# A helical minibinder against a Burkholderia NUDIX hydrolase

An arginine on a loop marks one edge of this site on the NUDIX hydrolase from Burkholderia territorii. Beside it lie hydrophobic strand residues, bordered by another loop and an aspartate. All structures here were predicted, and every binding outcome was inferred from them without any measurement.

Target sequence: MPNSLDVAELSVRPIIAVAGVVLRDDRVLLVRRAHAPDAGRWCFPGGKIERGESIECSVVRELNEETGIDVRAGQLLDVATVLDYSSGNEIFQHYIVLLLLCQWLRGEPVAGDDALDAAWFDIPGLSAVDLVSCIDIVNMTERAIASEYRSGGAQVGCCSEWDPRRRWG

Starting binder, 64 residues: SSLSFKTYIEAIRPLIKFMRTSPNKKKLRPIIAILLKFAYEEVESEEEMEEAQEALEEFQEELQ

The two are predicted to dock like this:
């Protein structure tokens, strides 16, 4: 069991990551992980945010790198904390994963870089797929579907022409 | 390869915006708090300090 009091008291610096939920024809885009944690299991495509990169630009870049697909970033669906422990039960890595709805624009998935495979999965029966345990893929896919219906299936959230800091004020 | 102030602030802003409409504010509070903590540790200029303080103020308003 982890020996942590709470996240705010940890000295372990968080790694910020993004993941994209891409829906198409009652299917969701997944990649098969090459590395721990959950190596060999299926998860949303994504990766670490790069220095100074907006979360929208990061998810577009990661989707292209891992799957070859072009997407438009949409709204934030949720955030997940993923704790990766060392063999001594100490927190080795602390991930904060921002999960974004993404609109498919073009391309068919071809695994790239750090992914063993990339494919569309039928959403009915998704729970039978060998999915990662650190993120509830089924629940998040359902939330993404609900979000698309509410918004009419279109979201504007690409690499903005506007300075992201201006949105703040 | 370590995160810079700008990287932290770019993650914090959308999370504060998300918190405005999220039913899960209790989940989001500690996440935004730890990101702000490390953003403050990376401040290198007056402009960055002002940005961090603005983000903290917005975060505190959403806790109301």

The binder's first helix lay across target I16, I49, I55 and L98. Its second ran from K27, paired with target D78, to E41 and E42, both paired with the arginine, target R13. Each trial made swaps in the running best, initially this design.

## The arginine and the strand surface

In trial 1, with E42→R and E58→Q introduced, the predicted verdict for binding was severe impairment. Position 42 in helix 2 traded its salt bridge to target R13 for a nearby like charge, and binder E41 lost its bridge too. Position 58 in helix 3 made no lasting contact either way, so repulsion was the likelier cause.

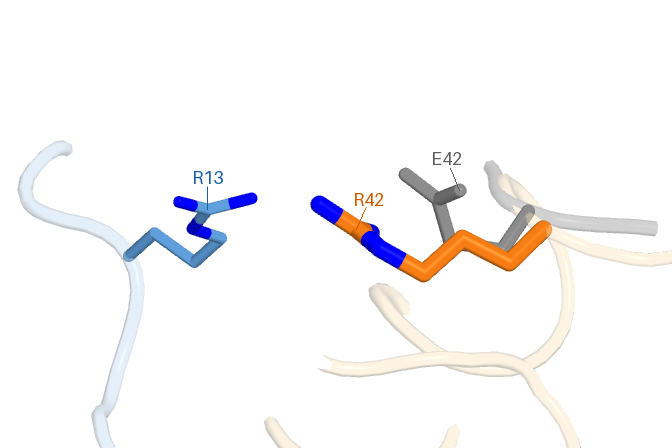
E42→R beside target R13, with the old side chain gray, the new one orange and target residues blue. Dashes in these pictures mark polar contacts in a single prediction; the text follows the consensus of the predictions, so the two can differ.

In trial 2, I34→T with L35→V was a predicted gain for binding. Both helix 2 side chains shrank: position 34 kept target V7 but left H94, and position 35 kept target I16 but left I96. The binder shifted, and its Y8 gained a hydrogen bond to the backbone of target P14. Less bulk may have allowed a better seating. Both swaps were carried forward.

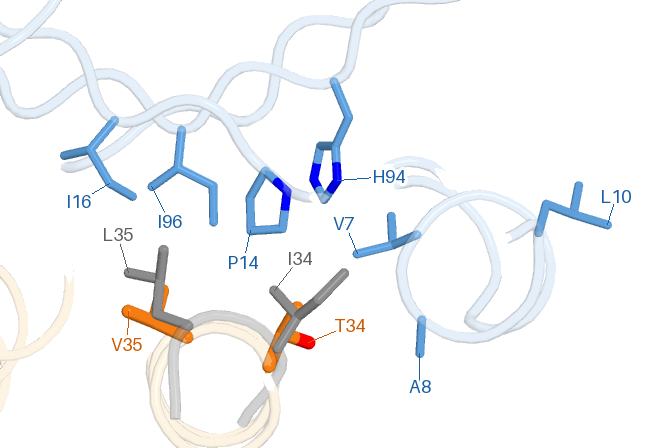
I34→T and L35→V with target V7, P14, I16, H94 and I96.

## Helix 1 and the target's loops

In trial 3, E10→Q and F18→L, placed in the running best, shifted predicted binding favorably. E10 had only grazed target G52 through I55, whereas Q10 hydrogen-bonded to the backbone of E53 and I55 and rested against S54 and I55. An amide can both donate and accept hydrogen bonds, which plausibly suited that backbone. L18 retained the phenylalanine's contacts with target L76, L77 and D78. Though binder T7 lost a hydrogen bond to target G52, this pair was also carried forward.

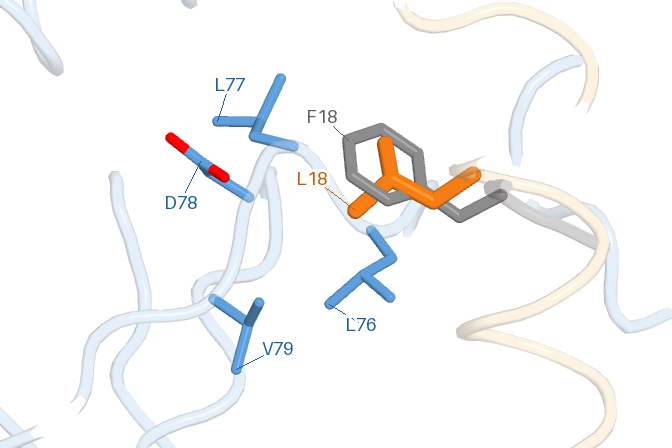
F18→L against target L76, L77, D78 and V79.

In trial 4, introducing Q10→V and L18→G brought a predicted impairment. Valine reached target I49 but could not replace the glutamine's hydrogen bonds, and glycine only brushed target L76. The binder moved as well. Either loss could have mattered, as could glycine's tendency to loosen a helix.

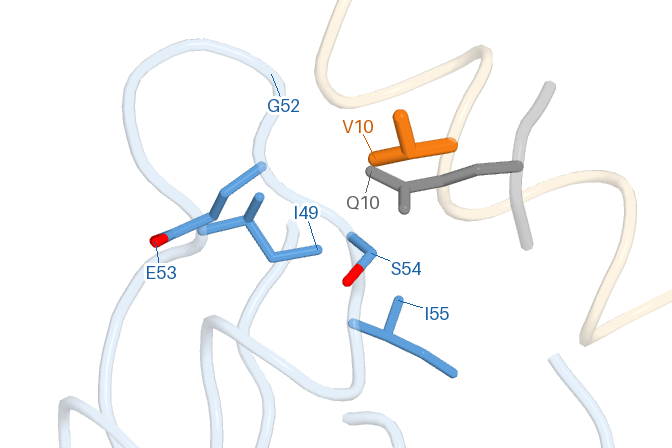
Q10→V near target I49 and the stretch from G52 to I55.

In trial 5, T7→I with V43→A was predicted to be binding-neutral, and the running best stood. Isoleucine kept the threonine's contacts with target I16 and I49 and added R51, to no evident benefit. Position 43, in a binder loop, stayed clear of the target.

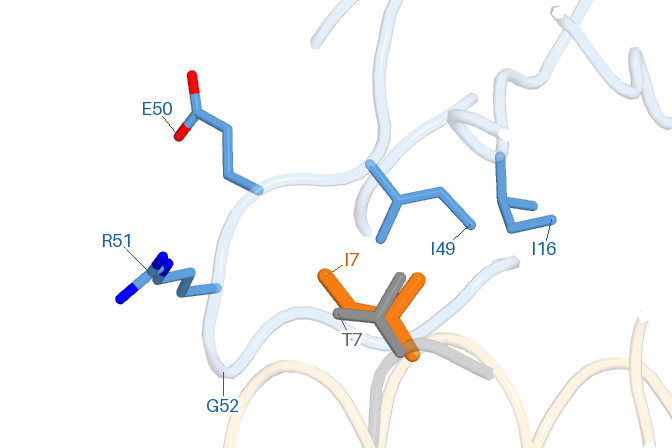
T7→I among target I16, I49 and R51.

In trial 6, T7→I and E41→D left modelled binding about where it was, and neither was kept. I7 touched target I16 but no longer I49, and the shorter aspartate lost the salt bridge to target R13. That bridge therefore looked dispensable, at least with binder E42 still present.

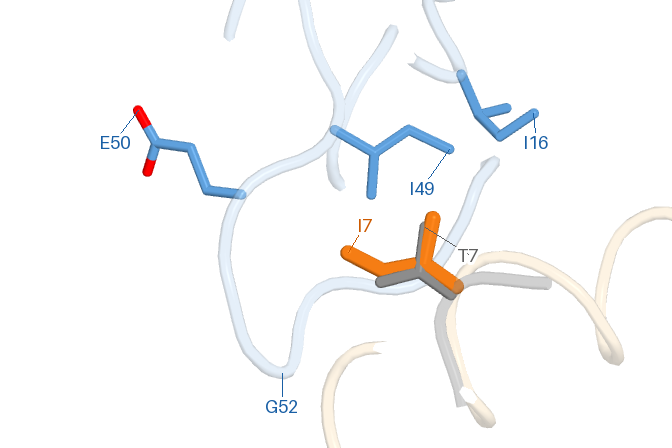
T7→I with target I16, I49, E50 and G52.

In trial 7, the computed verdict on Q10→K with V35→I was impairment. Lysine hydrogen-bonded to the backbone of target G52, giving up the glutamine's hold on E53, S54 and I55. I35 met target I16 and I96 more fully than valine had, but the extra packing apparently did not compensate.

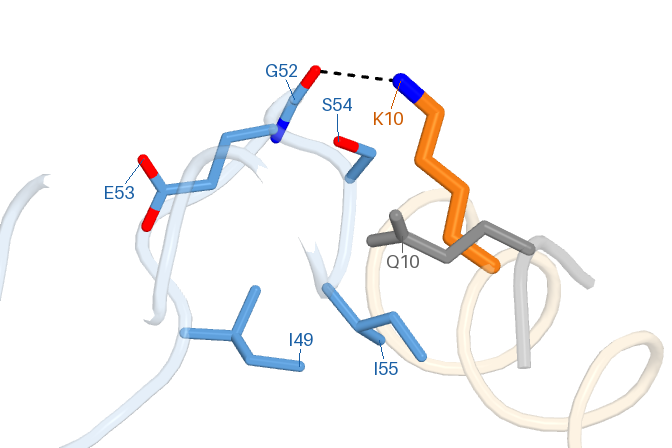
Q10→K beside target G52, E53, S54 and I55.

In trial 8, L3→Y with T7→I was neutral for predicted binding and was not adopted. Tyrosine lay against target R51 as leucine had, and I7 kept target I16 and I49, so the added bulk found no new partner. Binder E41 again lost its bridge to target R13 without evident cost.

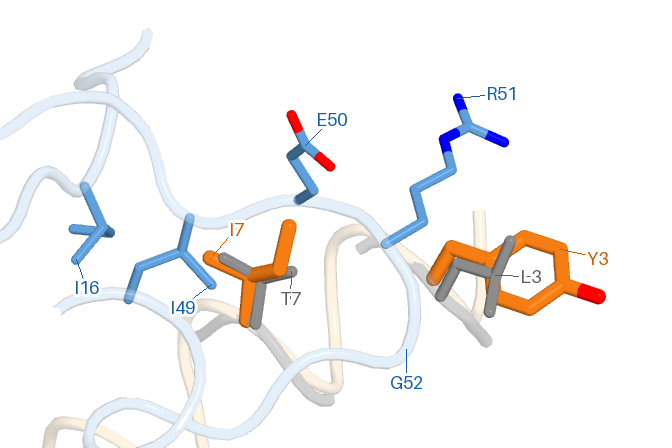
T7→I and L3→Y near target I16, I49 and R51.

## Around target P14 and I16

In trial 9, L3→S and Y8→G shifted predicted binding unfavorably. Serine scarcely reached target R51, while glycine gave up the tyrosine's hydrogen bond to the target P14 backbone and most of its packing against P14 and I16. The binder slid, and its Q10 lost its hydrogen bond to target I55. New contacts with target E50 and R51 apparently could not make up the difference.

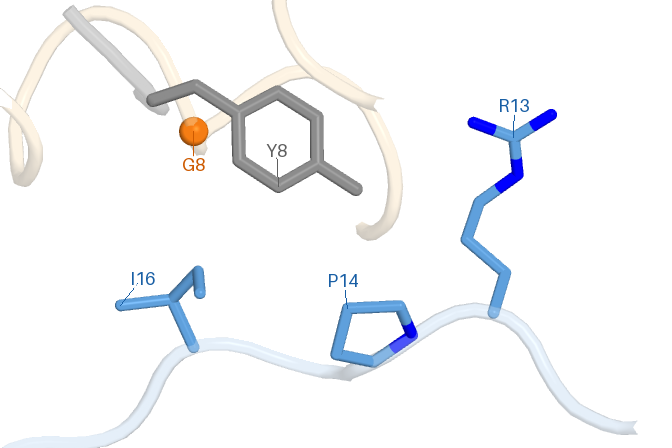
Y8→G beside target R13, P14 and I16.

In trial 10, introducing A11→N and F38→M gave severe predicted impairment. Methionine kept the phenylalanine's contacts with target R13 and P14. Asparagine pressed against target I55, where alanine had only skimmed I55 and L98. The binder shifted, and its Y8 left target P14 for R13. A larger, polar group on this hydrophobic surface was a plausible cause, though it was not tested alone.

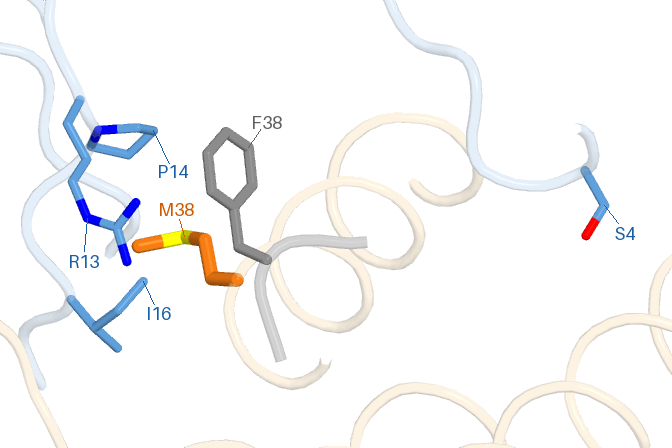
F38→M with target S4, R13, P14 and I16.

In trial 11, Y8→V with A11→V was a predicted loss for binding. V8 retained target I16 but lost both the packing and the hydrogen bond at target P14. V11 reached target I16 and L98, while binder L15 came away from L98. The missing tyrosine, crowding at position 11, or both could have been responsible.

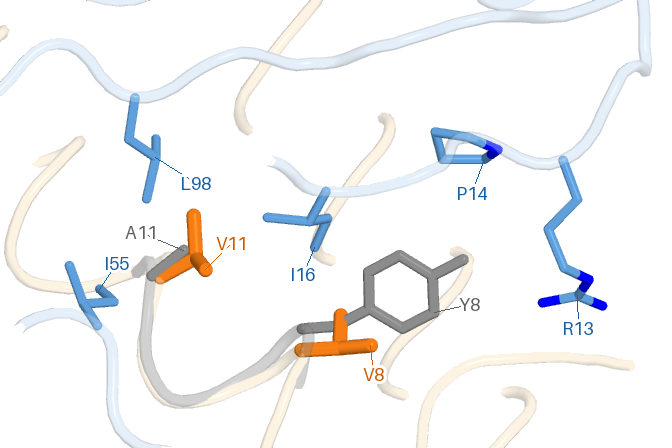
Y8→V and A11→V with target P14, I16, I55 and L98.

In trial 12, Q10→K and F38→H moved modelled binding in the unfavorable direction. Histidine preserved the contacts with target R13 and P14, but lysine again exchanged the glutamine's bonds for a link to the target G52 backbone. Binder L15 also left target L98. The parallel with trial 7 pointed toward the lysine.

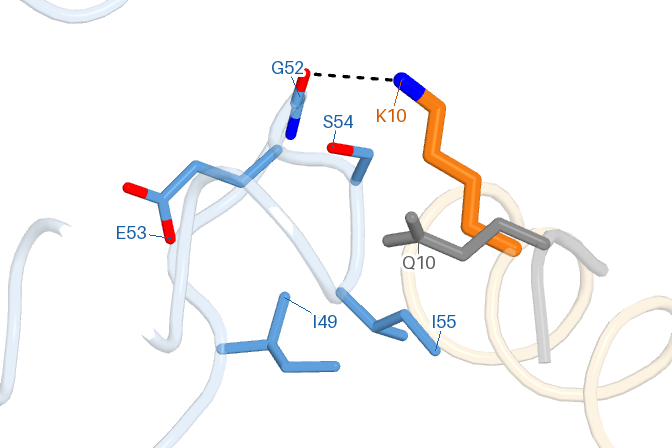
Q10→K with target I49, G52, E53, S54 and I55.

## The hydrophobic middle

In trial 13, with L18→V and V35→Y introduced, predicted binding was severely impaired. L18 had covered target L76 through D78, and V35 had sat just within reach of target I16 and I96. The variant could not be placed reliably, so its contacts offered no explanation. Tyrosine may simply have been too large for that space.

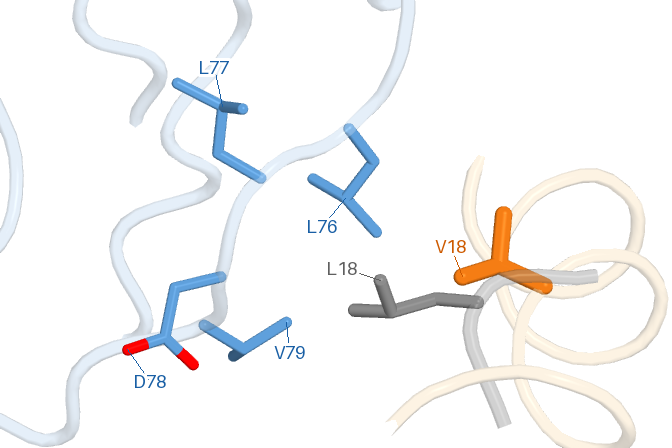
L18→V with target L76, L77, D78 and V79.

In trial 14, P14→I with L28→W was a large predicted loss. Both turned glancing contacts into fuller ones, I14 with target I55 and L76, and W28 with target V79. However, binder Q10 lost its hydrogen bond to target E53, L15 left target L98, and Y8 stopped packing against target P14. The added bulk, or removal of a proline that shaped helix 1, may have disturbed the fit.

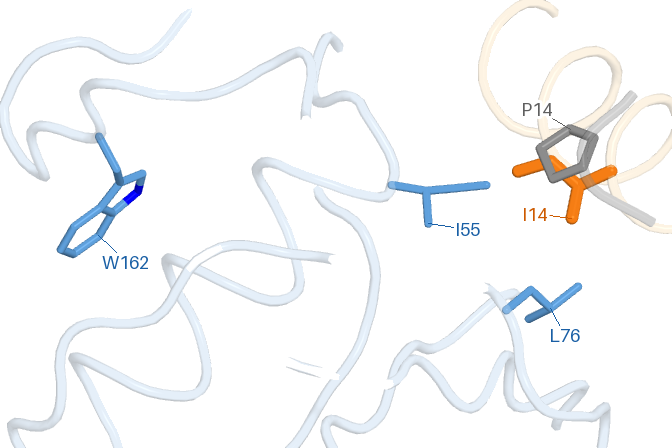
Binder P14→I near target I55, L76 and W162.

In trial 15, Y8→W and I31→F shifted predicted binding sharply for the worse. Tryptophan still covered target P14 and I16 but lacked the tyrosine's hydrogen bond. F31 added target A80 to the isoleucine's V79 and I96. Meanwhile binder T7, L15 and K27 lost packing against target I16, L98 and V79 respectively, as though the larger rings had propped the surfaces apart.

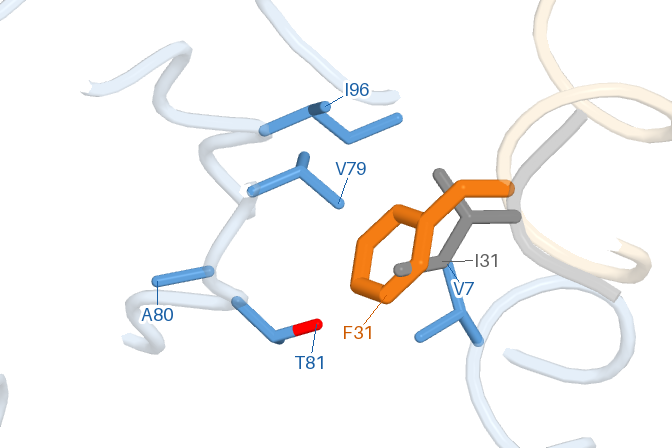
I31→F against target V79, A80, T81 and I96.

## Helix 2 beside the arginine loop

In trial 16, the predicted verdict on T7→I with F38→H was essentially no change, and the running best stayed. I7 kept target I16 and I49, and H38 kept target R13 and P14. Tolerance of histidine here strengthened the case against the lysine in trial 12.

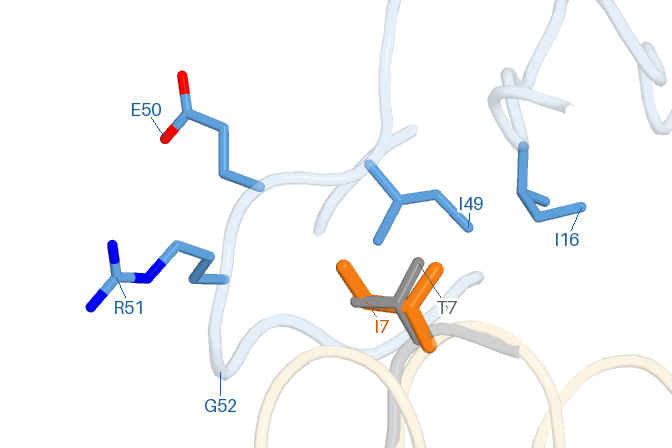
T7→I with target I16, I49, R51 and G52.

In trial 17, T7→I with F38→W was computed to be binding-neutral and was not retained. I7 added target R51, and tryptophan lay against target R13 and P14 as phenylalanine had. Binder K27 lost its packing against target V79, and E41 its salt bridge, with little net effect.

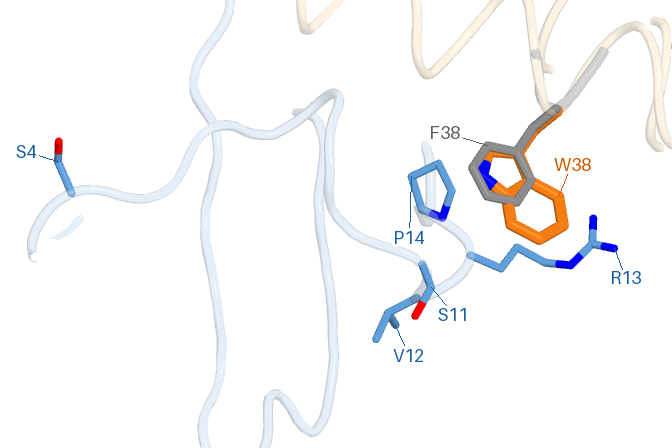
F38→W beside target S11, V12, R13 and P14.

In trial 18, T34→I and F38→S left predicted binding about where it was and were not kept. Serine held target P14 but lost R13, while I34 firmed up the threonine's faint contact with target P14. Either the ring at 38 was dispensable or isoleucine compensated for it. The result also cautioned against crediting threonine alone in trial 2.

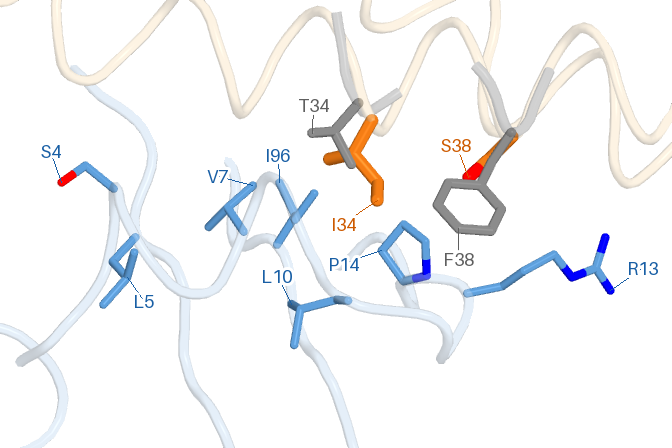
F38→S and T34→I with target V7, L10, R13 and P14.

## What the target wants

The best design overall came from trial 3 and carried E10→Q, F18→L, I34→T and L35→V. It had a confidently modelled interface and was predicted to bind better than the start.

Final sequence: SSLSFKTYIQAIRPLIKLMRTSPNKKKLRPIIATVLKFAYEEVESEEEMEEAQEALEEFQEELQ

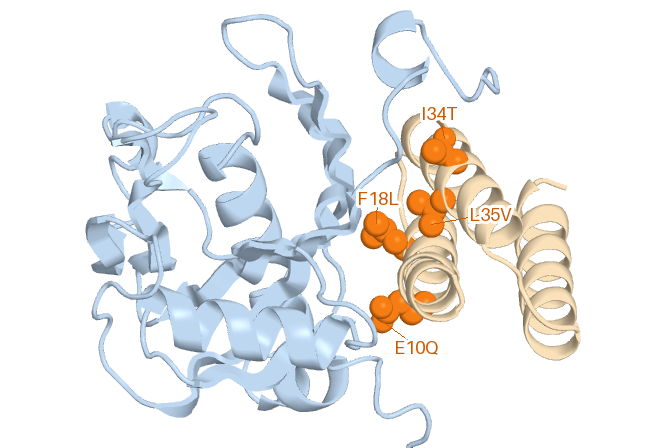
The final complex, with the target pale blue, the binder pale orange and side chains that differ from the start as orange spheres.

The predictions favored a hydrophobic middle of moderate bulk with polar anchors around it. Binder L15, L18 and I31 covered the surface formed by target L76, V79, I96 and L98. Glutamine at binder position 10 suited the backbone of target E53 and I55, and tyrosine at 8 supplied both a ring and a hydrogen bond at target P14. Every design replacing either fared worse, although always with a second swap present. Complementary charges completed the interface: binder E42 facing target R13, and binder K27, which was never varied, facing target D78.

Binder positions 7, 38 and 41 appeared tolerant, without rewarding any swap tried. The predictions argued against a positive charge at 42, glycine at 8 or 18, and larger side chains at 11, 14, 28, 31 or 35, with the caveat that these all came in pairs. Extra contact in the middle often coincided with losses elsewhere, so the favored binder kept those side chains compact and its hydrogen bonds to the target's backbone intact.